Mutating a minibinder against a CdiI immunity protein

The starting design was an 86-residue helical minibinder, modelled with its second and third helices lying against a helical face of the target, a CdiI immunity protein domain-containing protein. Nothing was tested at the bench, so all structures and binding effects here are computed predictions.

Target sequence: MRHTLTDLARCLWGDEYGPTPACDAPWQHEESYFTELLTFAGPDEILAMLRTLCPHVVDGYLPVWVRNLAHRLLLLQCPDDPALLREAANSLYSHGPDWDDIAEELTGRADALEA

Starting binder: QFKLSRYGMSPGDLKIVYKILKEYEKISPSLQKKYGVSQKTLDEYFDVLLEVFSRLAKKFKDGSKKQEKYLFKIFYRHLEFYAKQN

On the binder's second helix, Tyr45, Val48 and Val52 covered a greasy strip formed by target Leu69, Leu73 and Leu76, while Asp47 and Glu51 paired with target Arg72. The third helix rested on target Thr39 and Phe40, and the binder's Arg6 reached from a loop to target Asp98, Trp99 and Asp101. Each candidate was made from the current lead, initially this design, and compared with it.

The first candidate was E44Y/K59R. Glu44 had grazed target Leu76, while Lys59 had a salt bridge to target Glu30 and a hydrogen bond to target Ser32. The variant probably bound much less strongly. Tyr44 packed against the leucine, but Arg59 kept neither polar interaction, so the added packing may not have repaid the loss.

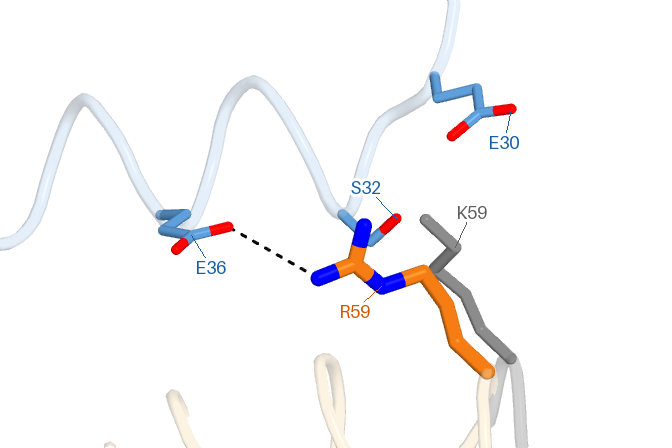
K59R beside target Glu30, Ser32 and Glu36, with the old side chain gray, the new one orange and target residues blue. Here and below, any dashes link polar atoms that lie close in one sampled model; a bond that most other predictions lack is treated as absent in the text.

In F2Q/L56K, Phe2 had no lasting target contact and Leu56 had rested on target Ser32. This variant bound far worse, probably, and could not be placed reliably on the target. A charge at 56 may be unwelcome, though losing Phe2 could also have disturbed the binder itself.

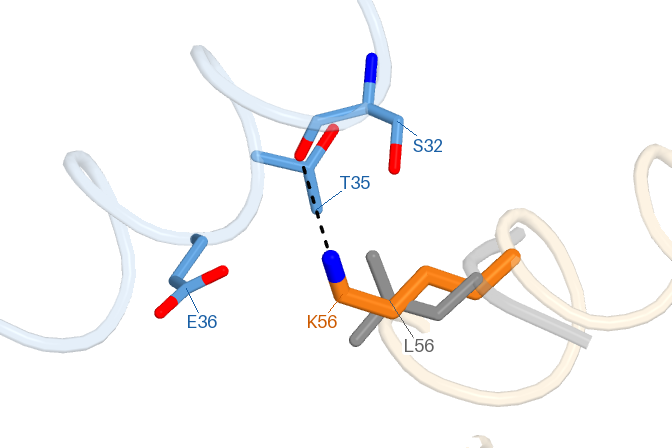
L56K with target Ser32, Thr35 and Glu36.

R6I/K59L replaced the arginine paired with target Asp101 and the lysine paired with target Glu30. Its predicted affinity trailed the current lead's by a wide margin, with no dependable binding position. Neither hydrophobic replacement can form a salt bridge, a plausible cost against this acidic target.

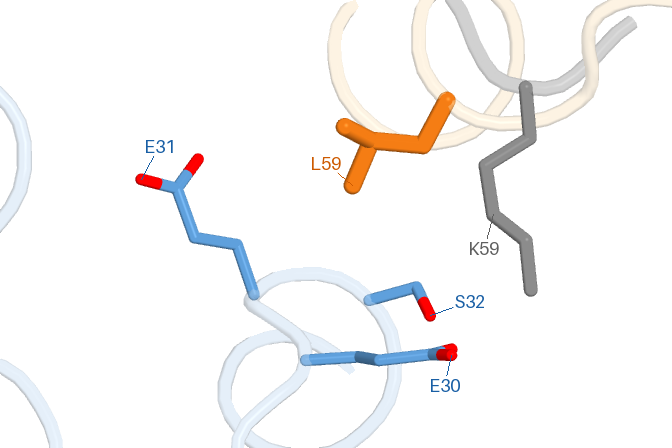
K59L with target Glu30, Glu31 and Ser32.

L49S/V52I changed two second-helix residues. Leu49 had only brushed target Thr39 and Leu73, and Val52 had packed against target Thr35 and Leu69. The variant was predicted to bind more tightly and became the current lead. Ser49 made no stable contact, and Ile52 sat on target Thr39 and Leu69. Farther away, binder Tyr7 engaged target Arg72 and Trp99, and binder Glu44 paired with target Arg109, although binder Lys59 lost its original polar bonds. This suggested a small reseating of the binder, attributable to neither mutation alone.

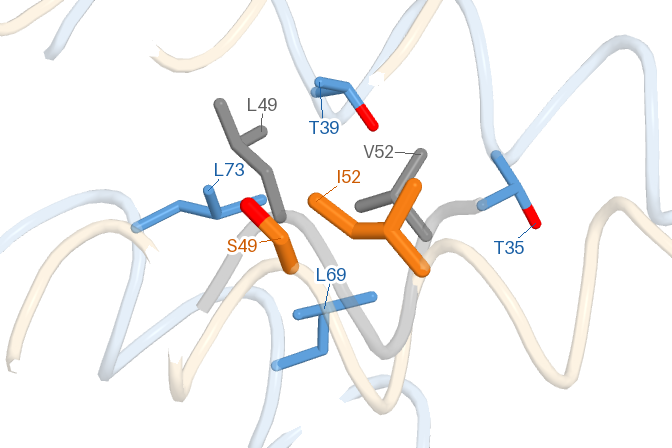
V52I and L49S with target Thr35, Thr39, Leu69 and Leu73.

Next came E51F/A83V. In the new lead, Glu51 lay against target Leu69, and Ala83 had no steady partner. The prediction was much looser binding. Phe51 packed against target Trp65, Leu69 and Trp99, but binder Tyr7 lost its hold on target Arg72 and Trp99. The ring may have crowded out the tyrosine. Val83 stayed out of contact.

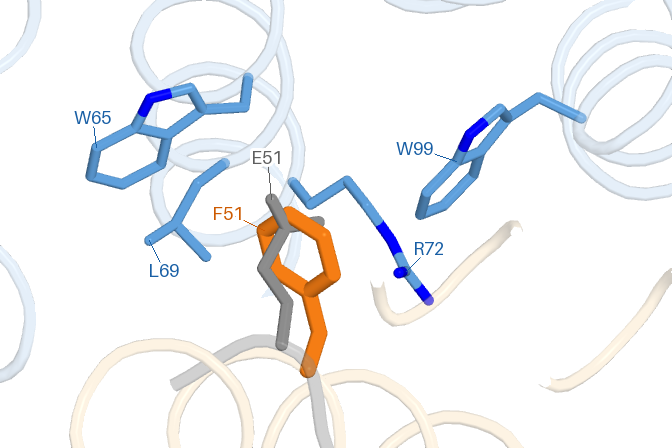
E51F with target Trp65, Leu69, Arg72 and Trp99.

D47R/E51D altered the aspartate paired with target Arg72 and the glutamate on target Leu69. The variant probably bound far less strongly, and its placement was uncertain. Reversing the charge at 47 would set arginine against arginine, while the shorter Asp51 might not reach the leucine.

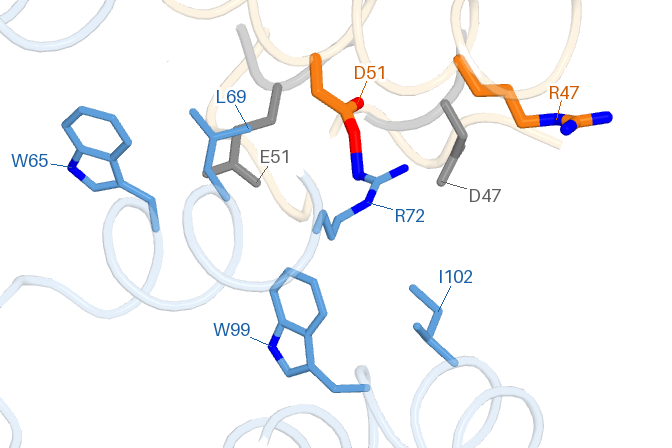
E51D and D47R with target Trp65, Leu69, Arg72, Trp99 and Ile102.

In K40R/L56I, Lys40 had just reached target Glu105, and Leu56 now spanned target Ser32, Thr35 and Glu36. It bound the target much worse, by prediction. Arg40 found no regular partner and Ile56 let go of the serine. The binder's Tyr7 contacts and Glu44 salt bridge also disappeared, which the small local changes did not readily explain.

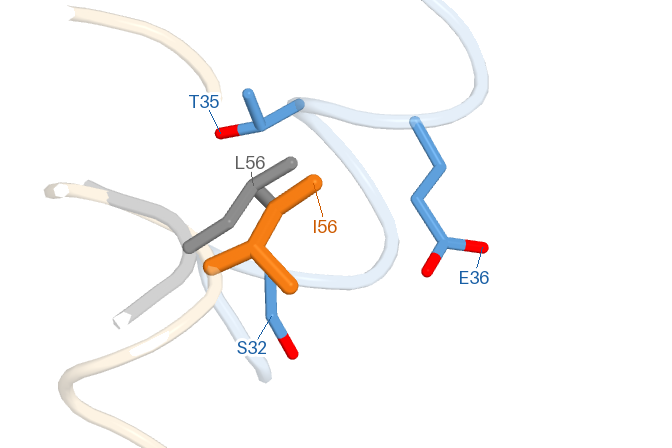
L56I with target Ser32, Thr35 and Glu36.

L56S/R77K changed that same leucine, along with a third-helix arginine lying on target Phe40. Its computed affinity roughly equalled that of the current lead, which was kept. Lys77 still rested on the phenylalanine, while Ser56 only skimmed target Ser32 and Thr35. Around target Glu36, binder Ile74 gained packing as binder Tyr70 lost it, and binder Lys59 lost a salt bridge there. Leucine's bulk at 56 was apparently dispensable, at least in this pairing.

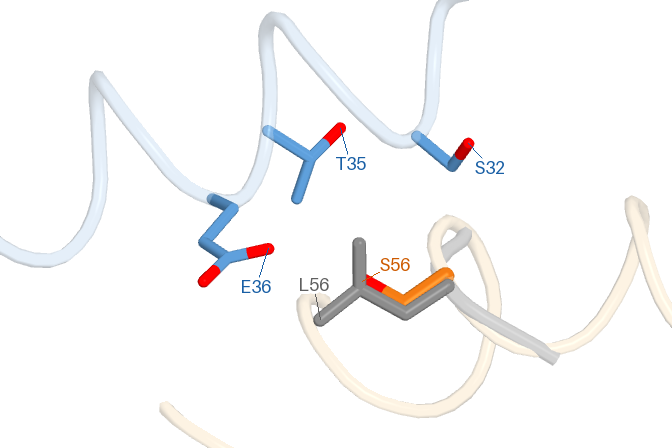
L56S with target Ser32, Thr35 and Glu36.

I52M/F81L replaced Ile52, on target Thr39 and Leu69, and Phe81, on target Phe40. The variant was expected to bind much less tightly than the current lead. Met52 kept only the threonine, Leu81 scarcely reached the phenylalanine, and binder Tyr7 lost its hydrogen bond. Both replacements were hydrophobic, so shape seemed to matter, plausibly a compact branched side chain at 52 and a flat ring at 81.

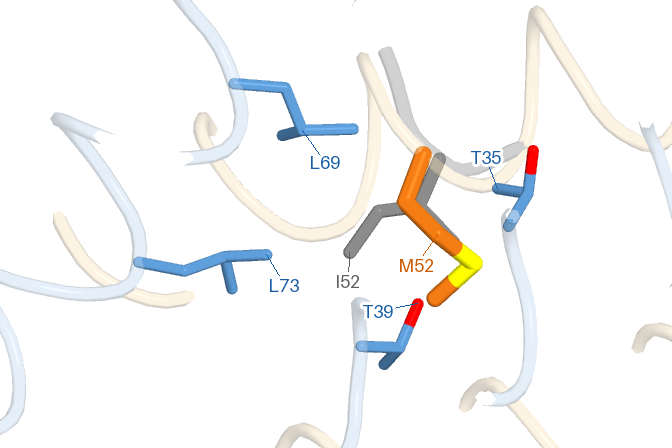
I52M with target Thr35, Thr39, Leu69 and Leu73.

For Y7F/E44K, Tyr7 had hydrogen-bonded to target Arg72 and packed on target Trp99, while Glu44 had paired with target Arg109 despite lying near target Glu105. Modelled binding was far looser. Phe7, lacking the hydroxyl, lost steady contact altogether, and Lys44 put a positive charge beside the target's Arg109. Either change could have been costly.

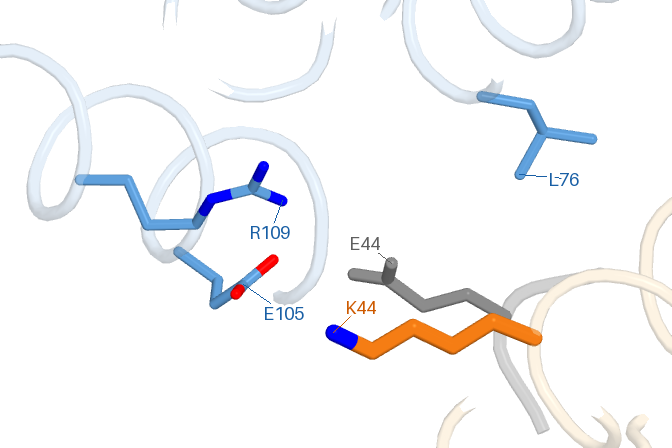
E44K with target Leu76, Glu105 and Arg109.

F81W/Q85E came near the end of the third helix, where Phe81 met target Phe40 and Gln85 lightly touched target Gln77. The variant probably bound much less strongly, and no trustworthy arrangement emerged. Tryptophan may have been too broad, or the extra negative charge unwelcome.

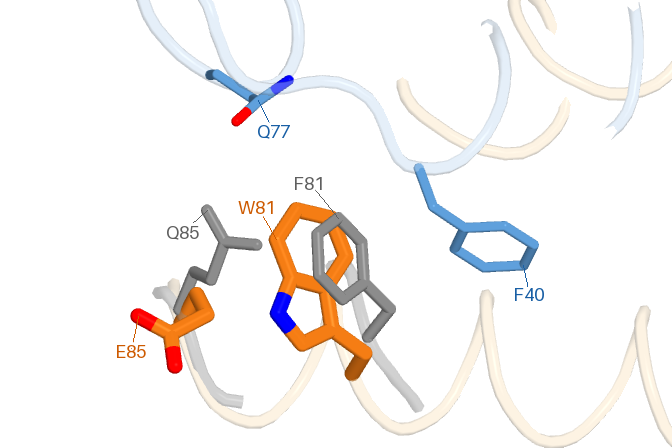
F81W and Q85E with target Phe40 and Gln77, the variant laid onto the earlier design's pose.

L56A/Y70F changed two residues touching target Glu36, to which Tyr70 also hydrogen-bonded. It bound far worse, probably, without a well-defined position on the target. Since a small serine at 56 had been tolerated, the missing tyrosine hydroxyl was the likelier cause, though it was not tested alone.

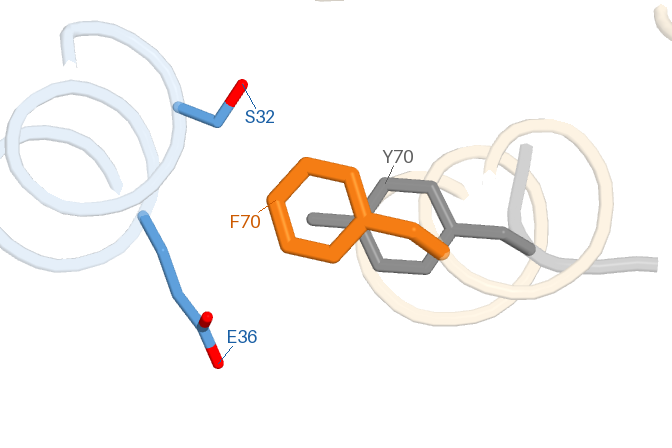
Y70F with target Ser32 and Glu36.

K40R/V48A combined the earlier mutation near target Glu105 with trimming the valine that contacted target Arg72, Leu73 and Leu76. Its predicted affinity fell well short of the current lead's. Ala48 reached only the arginine, and binder Arg6 lost its grip on target Asp98, Trp99 and Asp101, despite some new third-helix packing. Uncovering the leucines looked costly, but the noncontacting Arg40 had now appeared in both this and another poor performer, so it could share the blame.

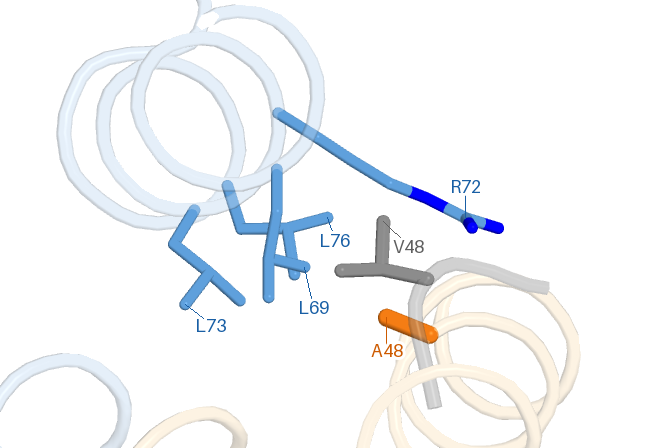
V48A with target Leu69, Arg72, Leu73 and Leu76.

In R6H/I52L, Arg6 had held target Asp98, Trp99 and Asp101, and Ile52 had covered target Thr39 and Leu69. The variant was predicted to bind much less tightly and could not be positioned with confidence. Histidine is shorter than arginine and mostly neutral, and leucine branches farther from the backbone than isoleucine, so both may have fitted poorly.

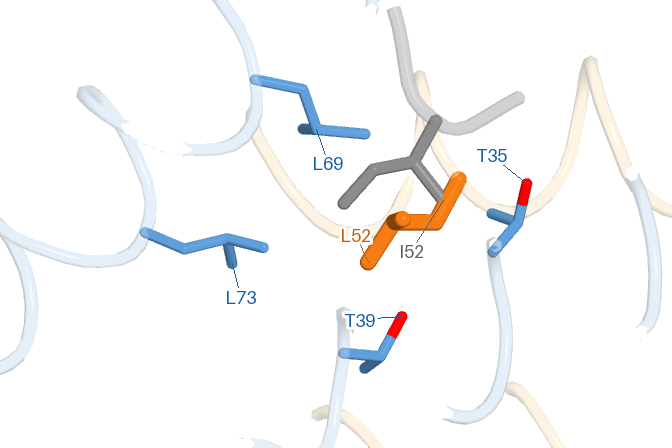
I52L with target Thr35, Thr39, Leu69 and Leu73.

E51Q/I52V neutralized the glutamate on target Leu69 and returned its neighbor, on target Thr39 and Leu69, to valine. The prediction was tighter binding, and this became the current lead. Gln51 kept the leucine, added packing on target Trp99 and hydrogen-bonded to target Arg72. Val52 kept both of isoleucine's partners, while binder Lys59 lost its salt bridge to target Glu36. A neutral amide may suit this partly greasy spot better than a charge, although the mutations were not separated.

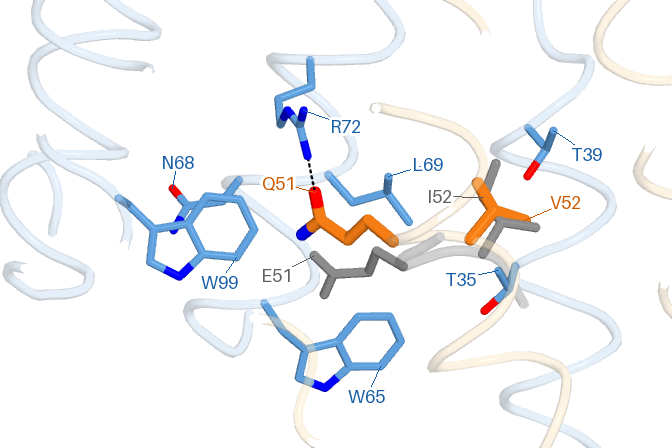
E51Q and I52V with target Thr35, Thr39, Trp65, Asn68, Leu69, Arg72 and Trp99.

S30D/F81Y changed a first-helix serine with no steady contact and the ring resting on target Phe40. The variant probably bound about as strongly, so the current lead stayed. Asp30 remained out of contact. Tyr81 preserved the packing and added a hydrogen bond to the backbone of target Phe40, which perhaps only replaced bonds to water.

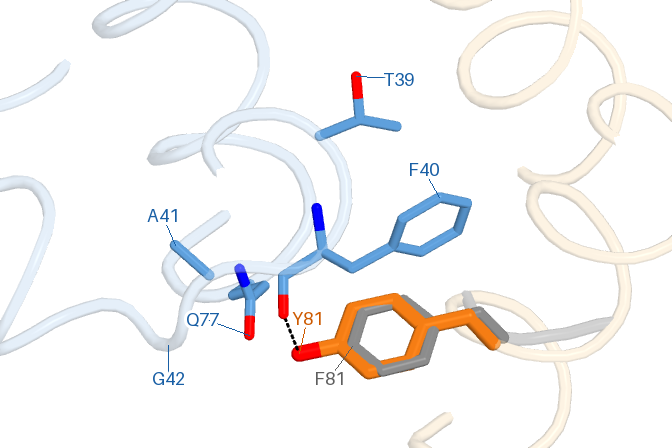
F81Y with target Thr39, Phe40, Ala41, Gly42 and Gln77.

Y7W/D47E enlarged two partners of target Arg72, of which Tyr7 had also touched target Trp99. It bound the target much worse, by prediction. Glu47 kept the salt bridge, and Trp7 spread over a patch including target Asn68, His71, Ile102 and Leu106. However, binder Arg6 left its usual site and paired with target Glu105, close to the like-charged target Arg72. The larger ring seemed to have gained its contacts by displacing a valuable anchor.

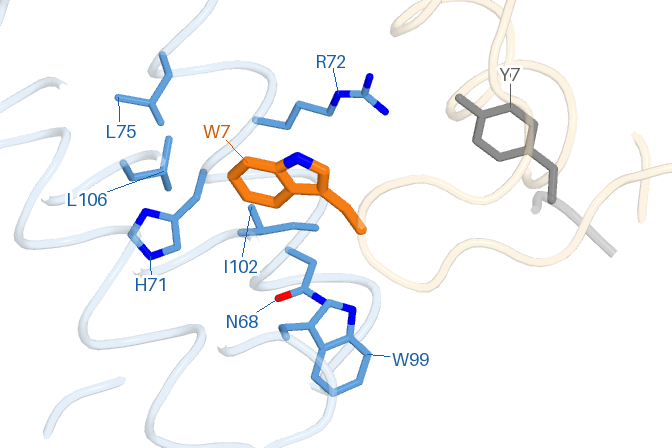
Y7W with target Asn68, His71, Arg72, Leu75, Trp99, Ile102 and Leu106, the old binder laid onto the new pose.

The best design overall was the E51Q/I52V candidate. With valine restored at 52, it differed from the start only by L49S/E51Q, yet it was predicted to bind far better, with a confidently modelled interface.

Final binder: QFKLSRYGMSPGDLKIVYKILKEYEKISPSLQKKYGVSQKTLDEYFDVSLQVFSRLAKKFKDGSKKQEKYLFKIFYRHLEFYAKQN

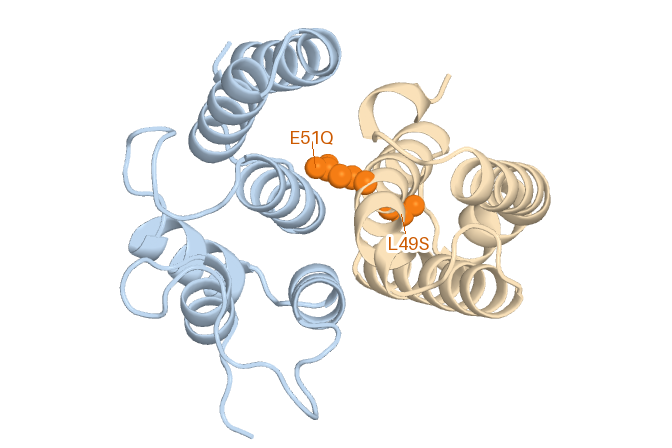
The whole final complex, with the target pale blue, the binder pale orange and side chains that differ from the start as orange spheres.

For this target, the predictions favored a hydrophobic center, with binder Tyr45, Val48 and Tyr82 covering target Leu73 and Leu76, and valine or isoleucine at binder position 52 against target Thr39 and Leu69. Beside it, they favored a small serine at 49, a neutral glutamine at 51, and phenylalanine or tyrosine at 81 against target Phe40. Around the rim, they favored matched polar groups: binder Arg6 at target Asp98 and Asp101, binder Tyr7 and Asp47 at target Arg72, binder Glu44 at target Arg109, and binder Tyr70 at target Glu36.

Because mutations came in pairs, individual assignments remained inferences. Still, the predictions argued against positive charges at binder positions 44 and 47, replacing Arg6, removing the hydroxyls at 7 and 70, and shrinking Val48. They also disfavored oversized rings at 7, 51 and 81, and at the first two of these, extra packing came with the loss of existing anchors.